# Fitting a helical minibinder to the loops of a DUF2241 protein

A binding site made mostly of loops poses a mixed chemical problem. It presents nonpolar side chains to be covered, but also charges and backbone groups that need new partners if they lose their water. Here a helical minibinder of 85 residues faces such a site on a DUF2241 domain-containing protein from Betaproteobacteria. None of these binders has been made or assayed; every structure and binding outcome is a prediction.

Target sequence: MSGECDLERLVRHLAPKLHADHYVYCSFADHRLPDGLQPLCTFREAEGLTAIVERTQAESARVPFVFEARLITLTVHSSLEAIGLLATVASKLAAAGIPCNAIAAYHHDHILVPVAQAQQALAVLQRIATGSVHEPSPNTV

Starting binder sequence: MSKEERLALVLRQARELLEALKRADLDDPQIVDRLQGRTDRIVEASNSGGYPYANPAFRAAVEFLPQSHHILREAKDRAERAARQ

The site has two main stretches, target S27 to P34 and target R62 to F67, which the binder meets chiefly with helices 2 and 3. Each variant makes one edit to the incumbent, the best design so far, and is compared with it.

## 1. H70A

Binder H70, on helix 3, rests against target D30 and is trimmed to alanine. The variant comes out far ahead in the prediction and becomes the incumbent. A70 still touches D30, so the contacts alone do not explain the gain. Perhaps the imidazole ring crowds this loop where a methyl group fits easily.

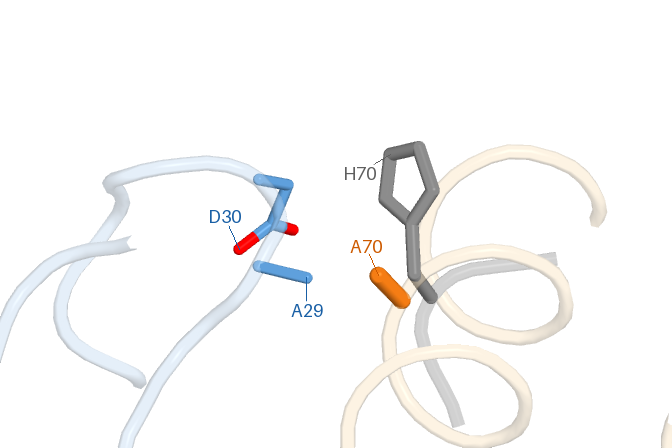
H70A beside target A29 and D30, with the old side chain gray, the new one orange and target residues blue. In every panel, a dashed line is a polar contact in that particular model; the discussion ignores those that don't recur across predictions.

## 2. H69I

Next door, binder H69 lies against target V63. Changing it to isoleucine puts the variant far behind in the prediction, and H69 stays. The complex has no reliable modelled arrangement, so new contacts cannot be read. A branched aliphatic group may be a poor substitute for a flat, polar ring.

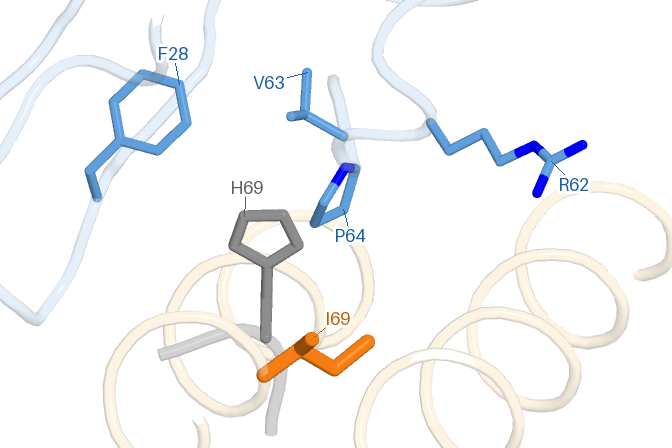
H69I, laid onto the earlier design's pose, with target F28, R62, V63 and P64.

## 3. N47V

Valine replaces binder N47 on helix 2, which hydrogen-bonds to the backbone of target V63 and F65 and touches P64 and F65. In the prediction, this variant trails the incumbent by a wide margin. V47 retains only the packing against F65, and binder P66 loses its packing against target P64. The likely cost is the hydrogen bonds, which valine's side chain cannot form.

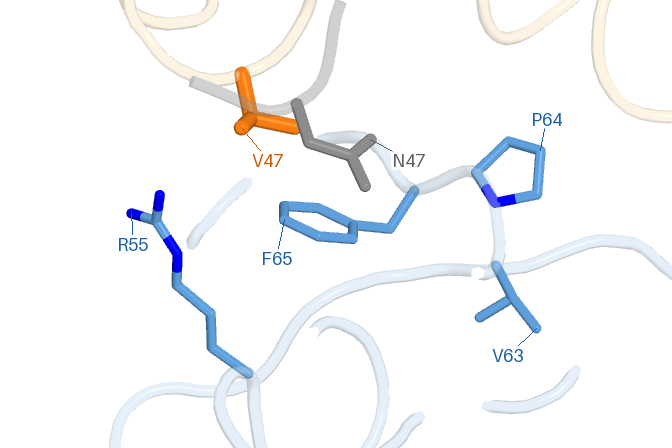
N47V with target R55, V63, P64 and F65.

## 4. T39F

Binder T39, on helix 2, has no consistent contact with the target. With phenylalanine there, the variant comes out ahead in the prediction, and the edit is carried forward. F39 only grazes target R62 and P64, while binder P66 loosens its contact with P64. The ring may shelter the edge of the interface, though such light contacts are a thin explanation.

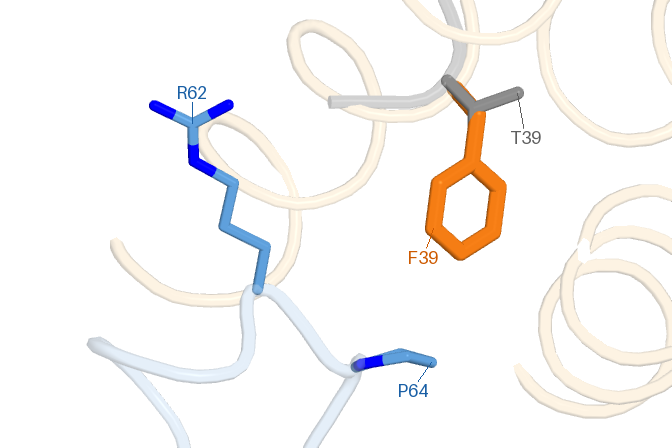
T39F near target R62 and P64.

## 5. F39E

The binder's new F39, brushing target R62 and P64, now becomes glutamate. The prediction places this variant behind, so phenylalanine remains. E39 finds no lasting partner, despite the positive charge of R62 nearby. A flexible carboxylate may simply stay in water, giving up what little cover the ring supplies.

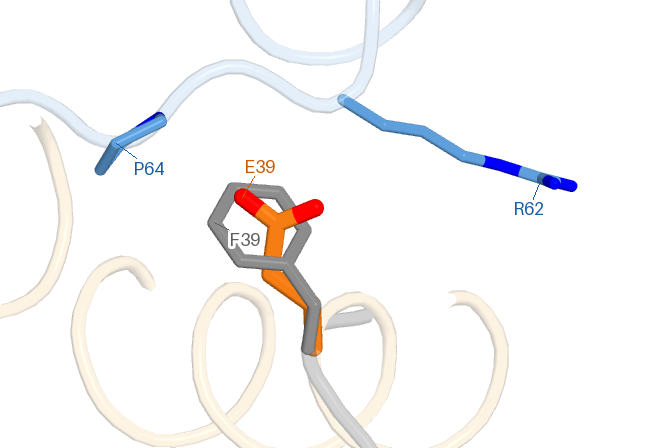
F39E near target R62 and P64.

## 6. N47L

Binder N47, still bonded to the backbone of target V63 and F65 and resting on F65, changes to leucine. The variant falls far behind in the prediction and is dropped. L47 touches F65, and binder D40 gains packing against target R62, but the backbone hydrogen bonds are gone. Leucine is closer to asparagine in shape than valine is, which points to the amide as the important feature.

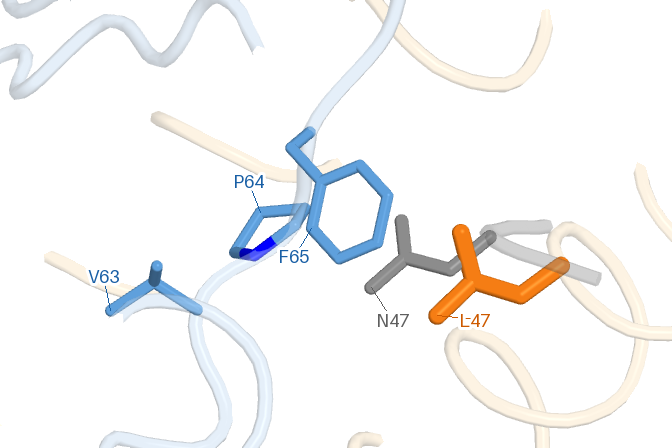
N47L alongside target V63, P64 and F65.

## 7. V43L

On helix 2, binder V43 sits against target P64, and leucine enlarges it by one carbon. The incumbent stays far ahead in the prediction. L43 reaches target R62 and V63 as well as P64, so touching more residues need not mean fitting better. The longer side chain plausibly props the helix away from its preferred seat.

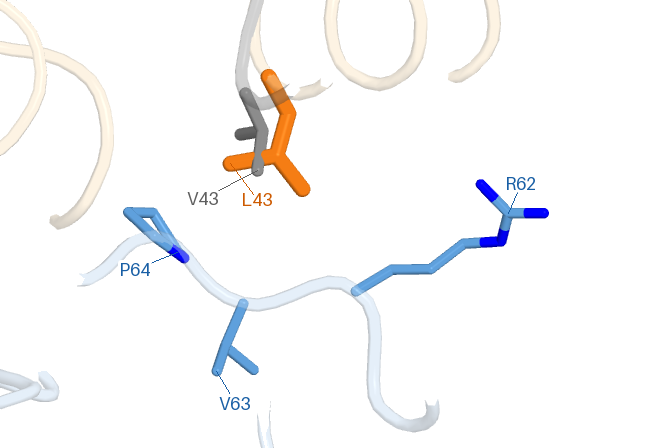
V43L facing target R62, V63 and P64.

## 8. F39Y

Tyrosine adds a hydroxyl to binder F39, whose ring skims target R62 and P64. This variant comes out behind in the prediction and is not kept. Y39 makes only glancing contact with target R62, V63 and P64. In this setting, the hydroxyl may lose some water without gaining a hydrogen bond to the target.

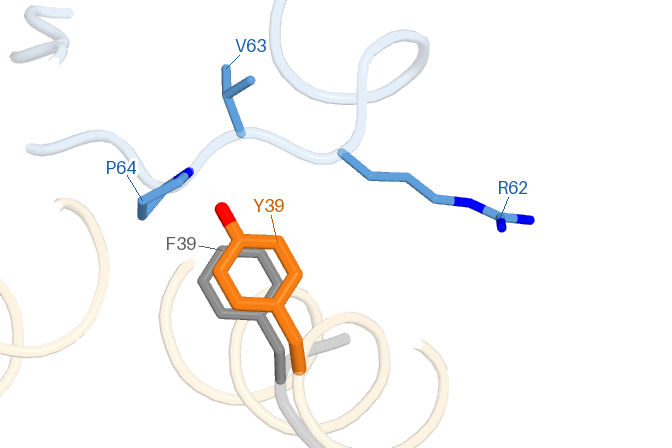
F39Y with target R62, V63 and P64.

## 9. R73L

Binder R73, on helix 3, forms a salt bridge with target D30, hydrogen-bonds to the backbone of target R32, and lies along R32 and P34, close to R32's like charge. Leucine in its place leaves the variant behind in the prediction, so arginine stays. L73 merely brushes D30. Relief from charge repulsion apparently does not repay the lost bonds and packing.

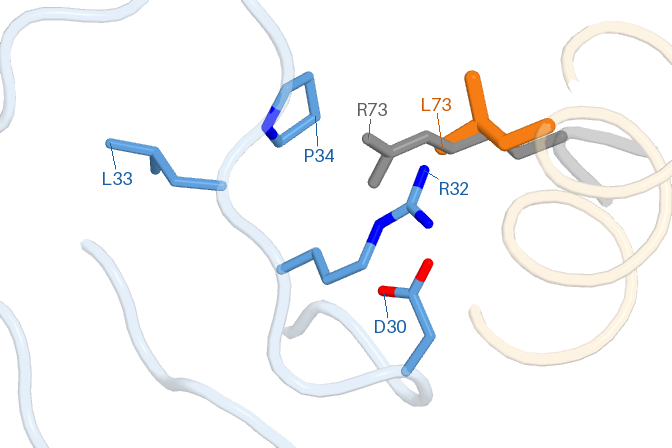
R73L among target D30, R32, L33 and P34.

## 10. D40N

Binder D40, on helix 2, makes a salt bridge with target R62; asparagine keeps its shape and removes its charge. The two designs come out about level in the prediction, and the incumbent stands. N40 scarcely reaches R62. The bridge seems to add little, as is common when water competes for both charges.

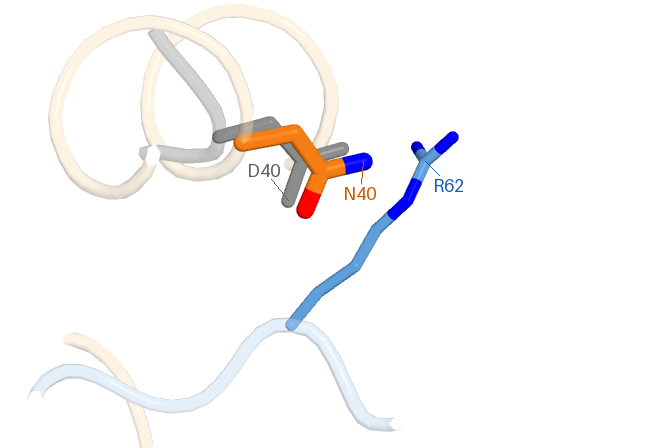
D40N opposite target R62.

## 11. H69F

In the incumbent, binder H69 contacts target F28 and V63. Phenylalanine offers a larger, nonpolar ring. The variant lands far behind in the prediction and is set aside, with no dependable placement on the target. Since isoleucine also fares badly, histidine's polar nitrogens or compact shape probably matter, although its contacts do not show which.

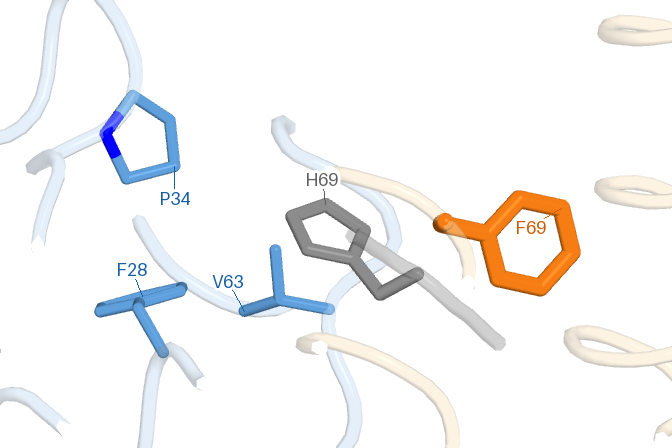
H69F, superimposed on the earlier design's pose, with target F28, P34 and V63.

## 12. R73Y

Tyrosine replaces binder R73, the partner of target D30, R32 and P34. The prediction is roughly a tie, and R73 is retained. Y73 gives up the salt bridge and backbone hydrogen bond but still lies against R32 and P34, while binder E74 gains a salt bridge with target R32. That packing and new ion pair, both absent with leucine, may make up the difference.

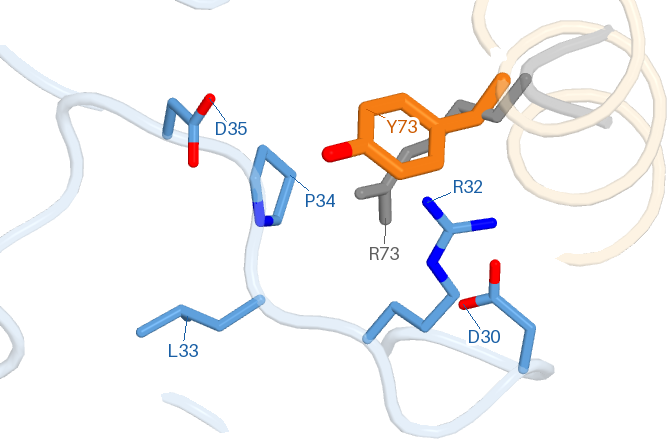
R73Y among target D30, R32, L33, P34 and D35.

## 13. Y53L

From a binder loop, Y53 leans on target V66. The edit to leucine comes out behind in the prediction, leaving the incumbent in place. L53 keeps no regular contact with the target, which suggests that spanning this gap takes the reach or breadth of the aromatic ring.

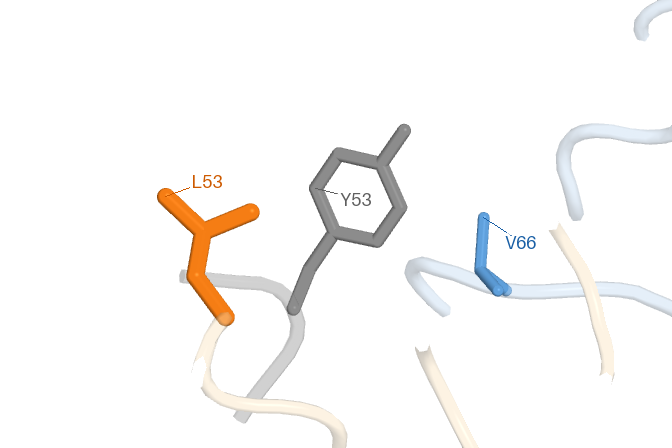
Y53L near target V66.

## 14. P66I

Binder P66, within helix 3, lightly touches target S27, A29 and P64 and is changed to isoleucine. This variant moves far ahead in the prediction and takes over as incumbent. I66 settles against target S27. Elsewhere, binder D40 gains packing against target R62 and binder Y53 against target F67, while binder A70 leaves target D30. Proline lacks the backbone NH that helices use for hydrogen bonding, so its removal may let the helix sit better; the new packing could also contribute.

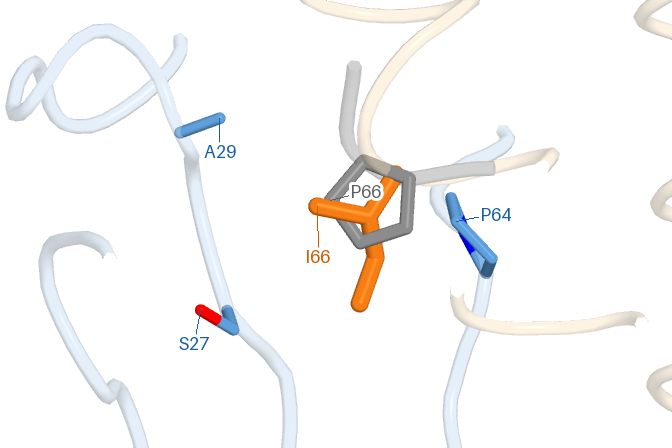
P66I with target S27, A29 and P64.

## 15. F58I

Isoleucine takes the place of binder F58, a helix 3 residue touching target V66. The predicted standing hardly changes, and F58 stays. I58 has no persistent target contact, while binder N47 gains a backbone hydrogen bond with target R55. The ring may be dispensable because binder Y53 and V62 also cover V66.

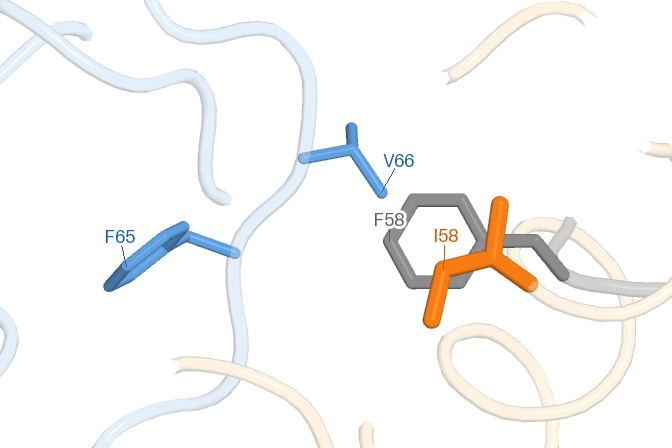
F58I beside target F65 and V66.

## 16. F39Y

Binder F39, still grazing target R62 and P64, becomes tyrosine in a design that now carries I66. The variant comes out about even in the prediction, so F39 is kept. Y39 hydrogen-bonds to the backbone of target R62, and binder V43 gains contact with R62. Binder R73 adds a hydrogen bond to the backbone of target L33 but leaves target P34. Having a partner may offset the hydroxyl's cost, which would explain the difference from variant 8.

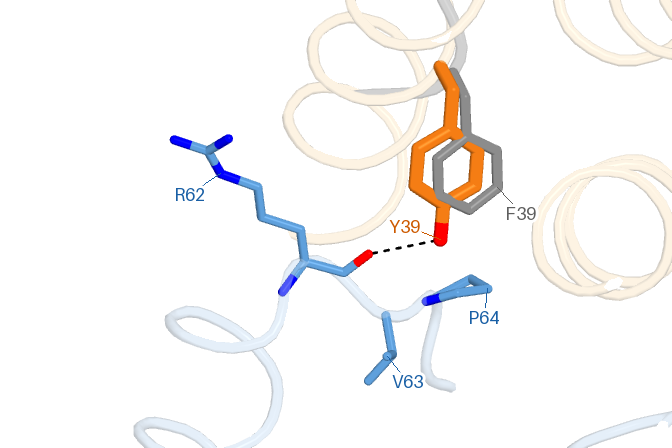
F39Y alongside target R62, V63 and P64.

## 17. V62N

Binder V62, on helix 3, meets target V66 and is exchanged for polar asparagine. Neither design pulls clearly ahead in the prediction, and valine remains. N62 preserves the V66 contact, and binder I66 additionally reaches target A29. The position is probably exposed enough for an amide to touch the target while staying partly hydrated.

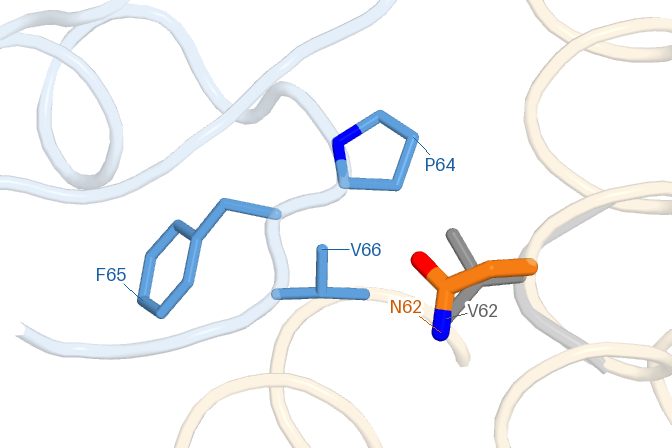
V62N with target P64, F65 and V66.

## 18. I66N

Asparagine replaces binder I66, which rests on target S27. The variant runs about level in the prediction, and I66 is retained. N66 only skims target S27, A29 and P64. Binder F39 now packs against target P64 and binder A70 against target D30, while binder Y53 loses target F67. That two such different residues fare alike suggests the gain in variant 14 comes mostly from removing proline.

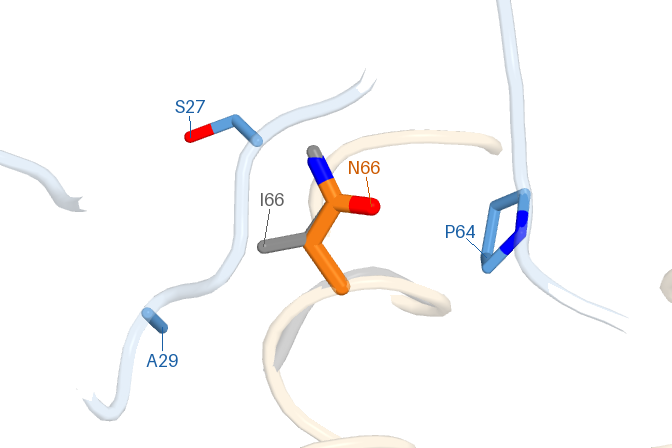
I66N with target S27, A29 and P64.

## The final design and what this target wants

The best design overall is variant 14, which carries H70A, T39F and P66I. It comes out far ahead of the start in the prediction, and its interface is modelled with confidence.

Final binder sequence: MSKEERLALVLRQARELLEALKRADLDDPQIVDRLQGRFDRIVEASNSGGYPYANPAFRAAVEFLIQSHAILREAKDRAERAARQ

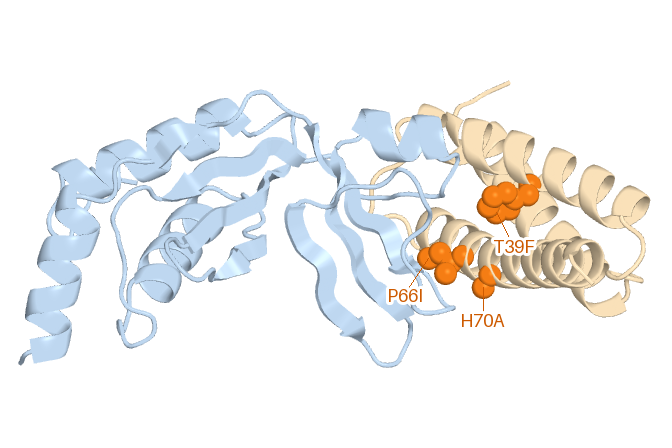
The whole final complex, with the target pale blue, the binder pale orange and the side chains that differ from the start as orange spheres.

Along the target loop from R62 to F67, the predictions favor backbone hydrogen bonding combined with closely sized packing. They prefer asparagine at binder position 47 for the backbone of target V63 and F65, compact valine at 43 against target V63 and P64, and tyrosine at 53 reaching target V66 and F67. Binder position 39 does best with an aromatic ring, with tyrosine matching phenylalanine only in the design where its hydroxyl finds a partner.

Along target S27 to P34, they favor histidine at binder position 69 against target F28, small alanine at 70, and either isoleucine or asparagine over proline at 66. Binder position 73 suits arginine or tyrosine, both long enough to lie along target R32 and P34. Binder D77 also pairs with target R32, and binder L65 touches target P64, but no variant probes either.

The predictions tolerate, one at a time, a neutral amide at binder position 40, isoleucine at 58 and asparagine at 62. They argue against hydrophobic replacements for binder N47 or H69, leucine at 43, 53 or 73, glutamate at 39, histidine at 70 and proline at 66.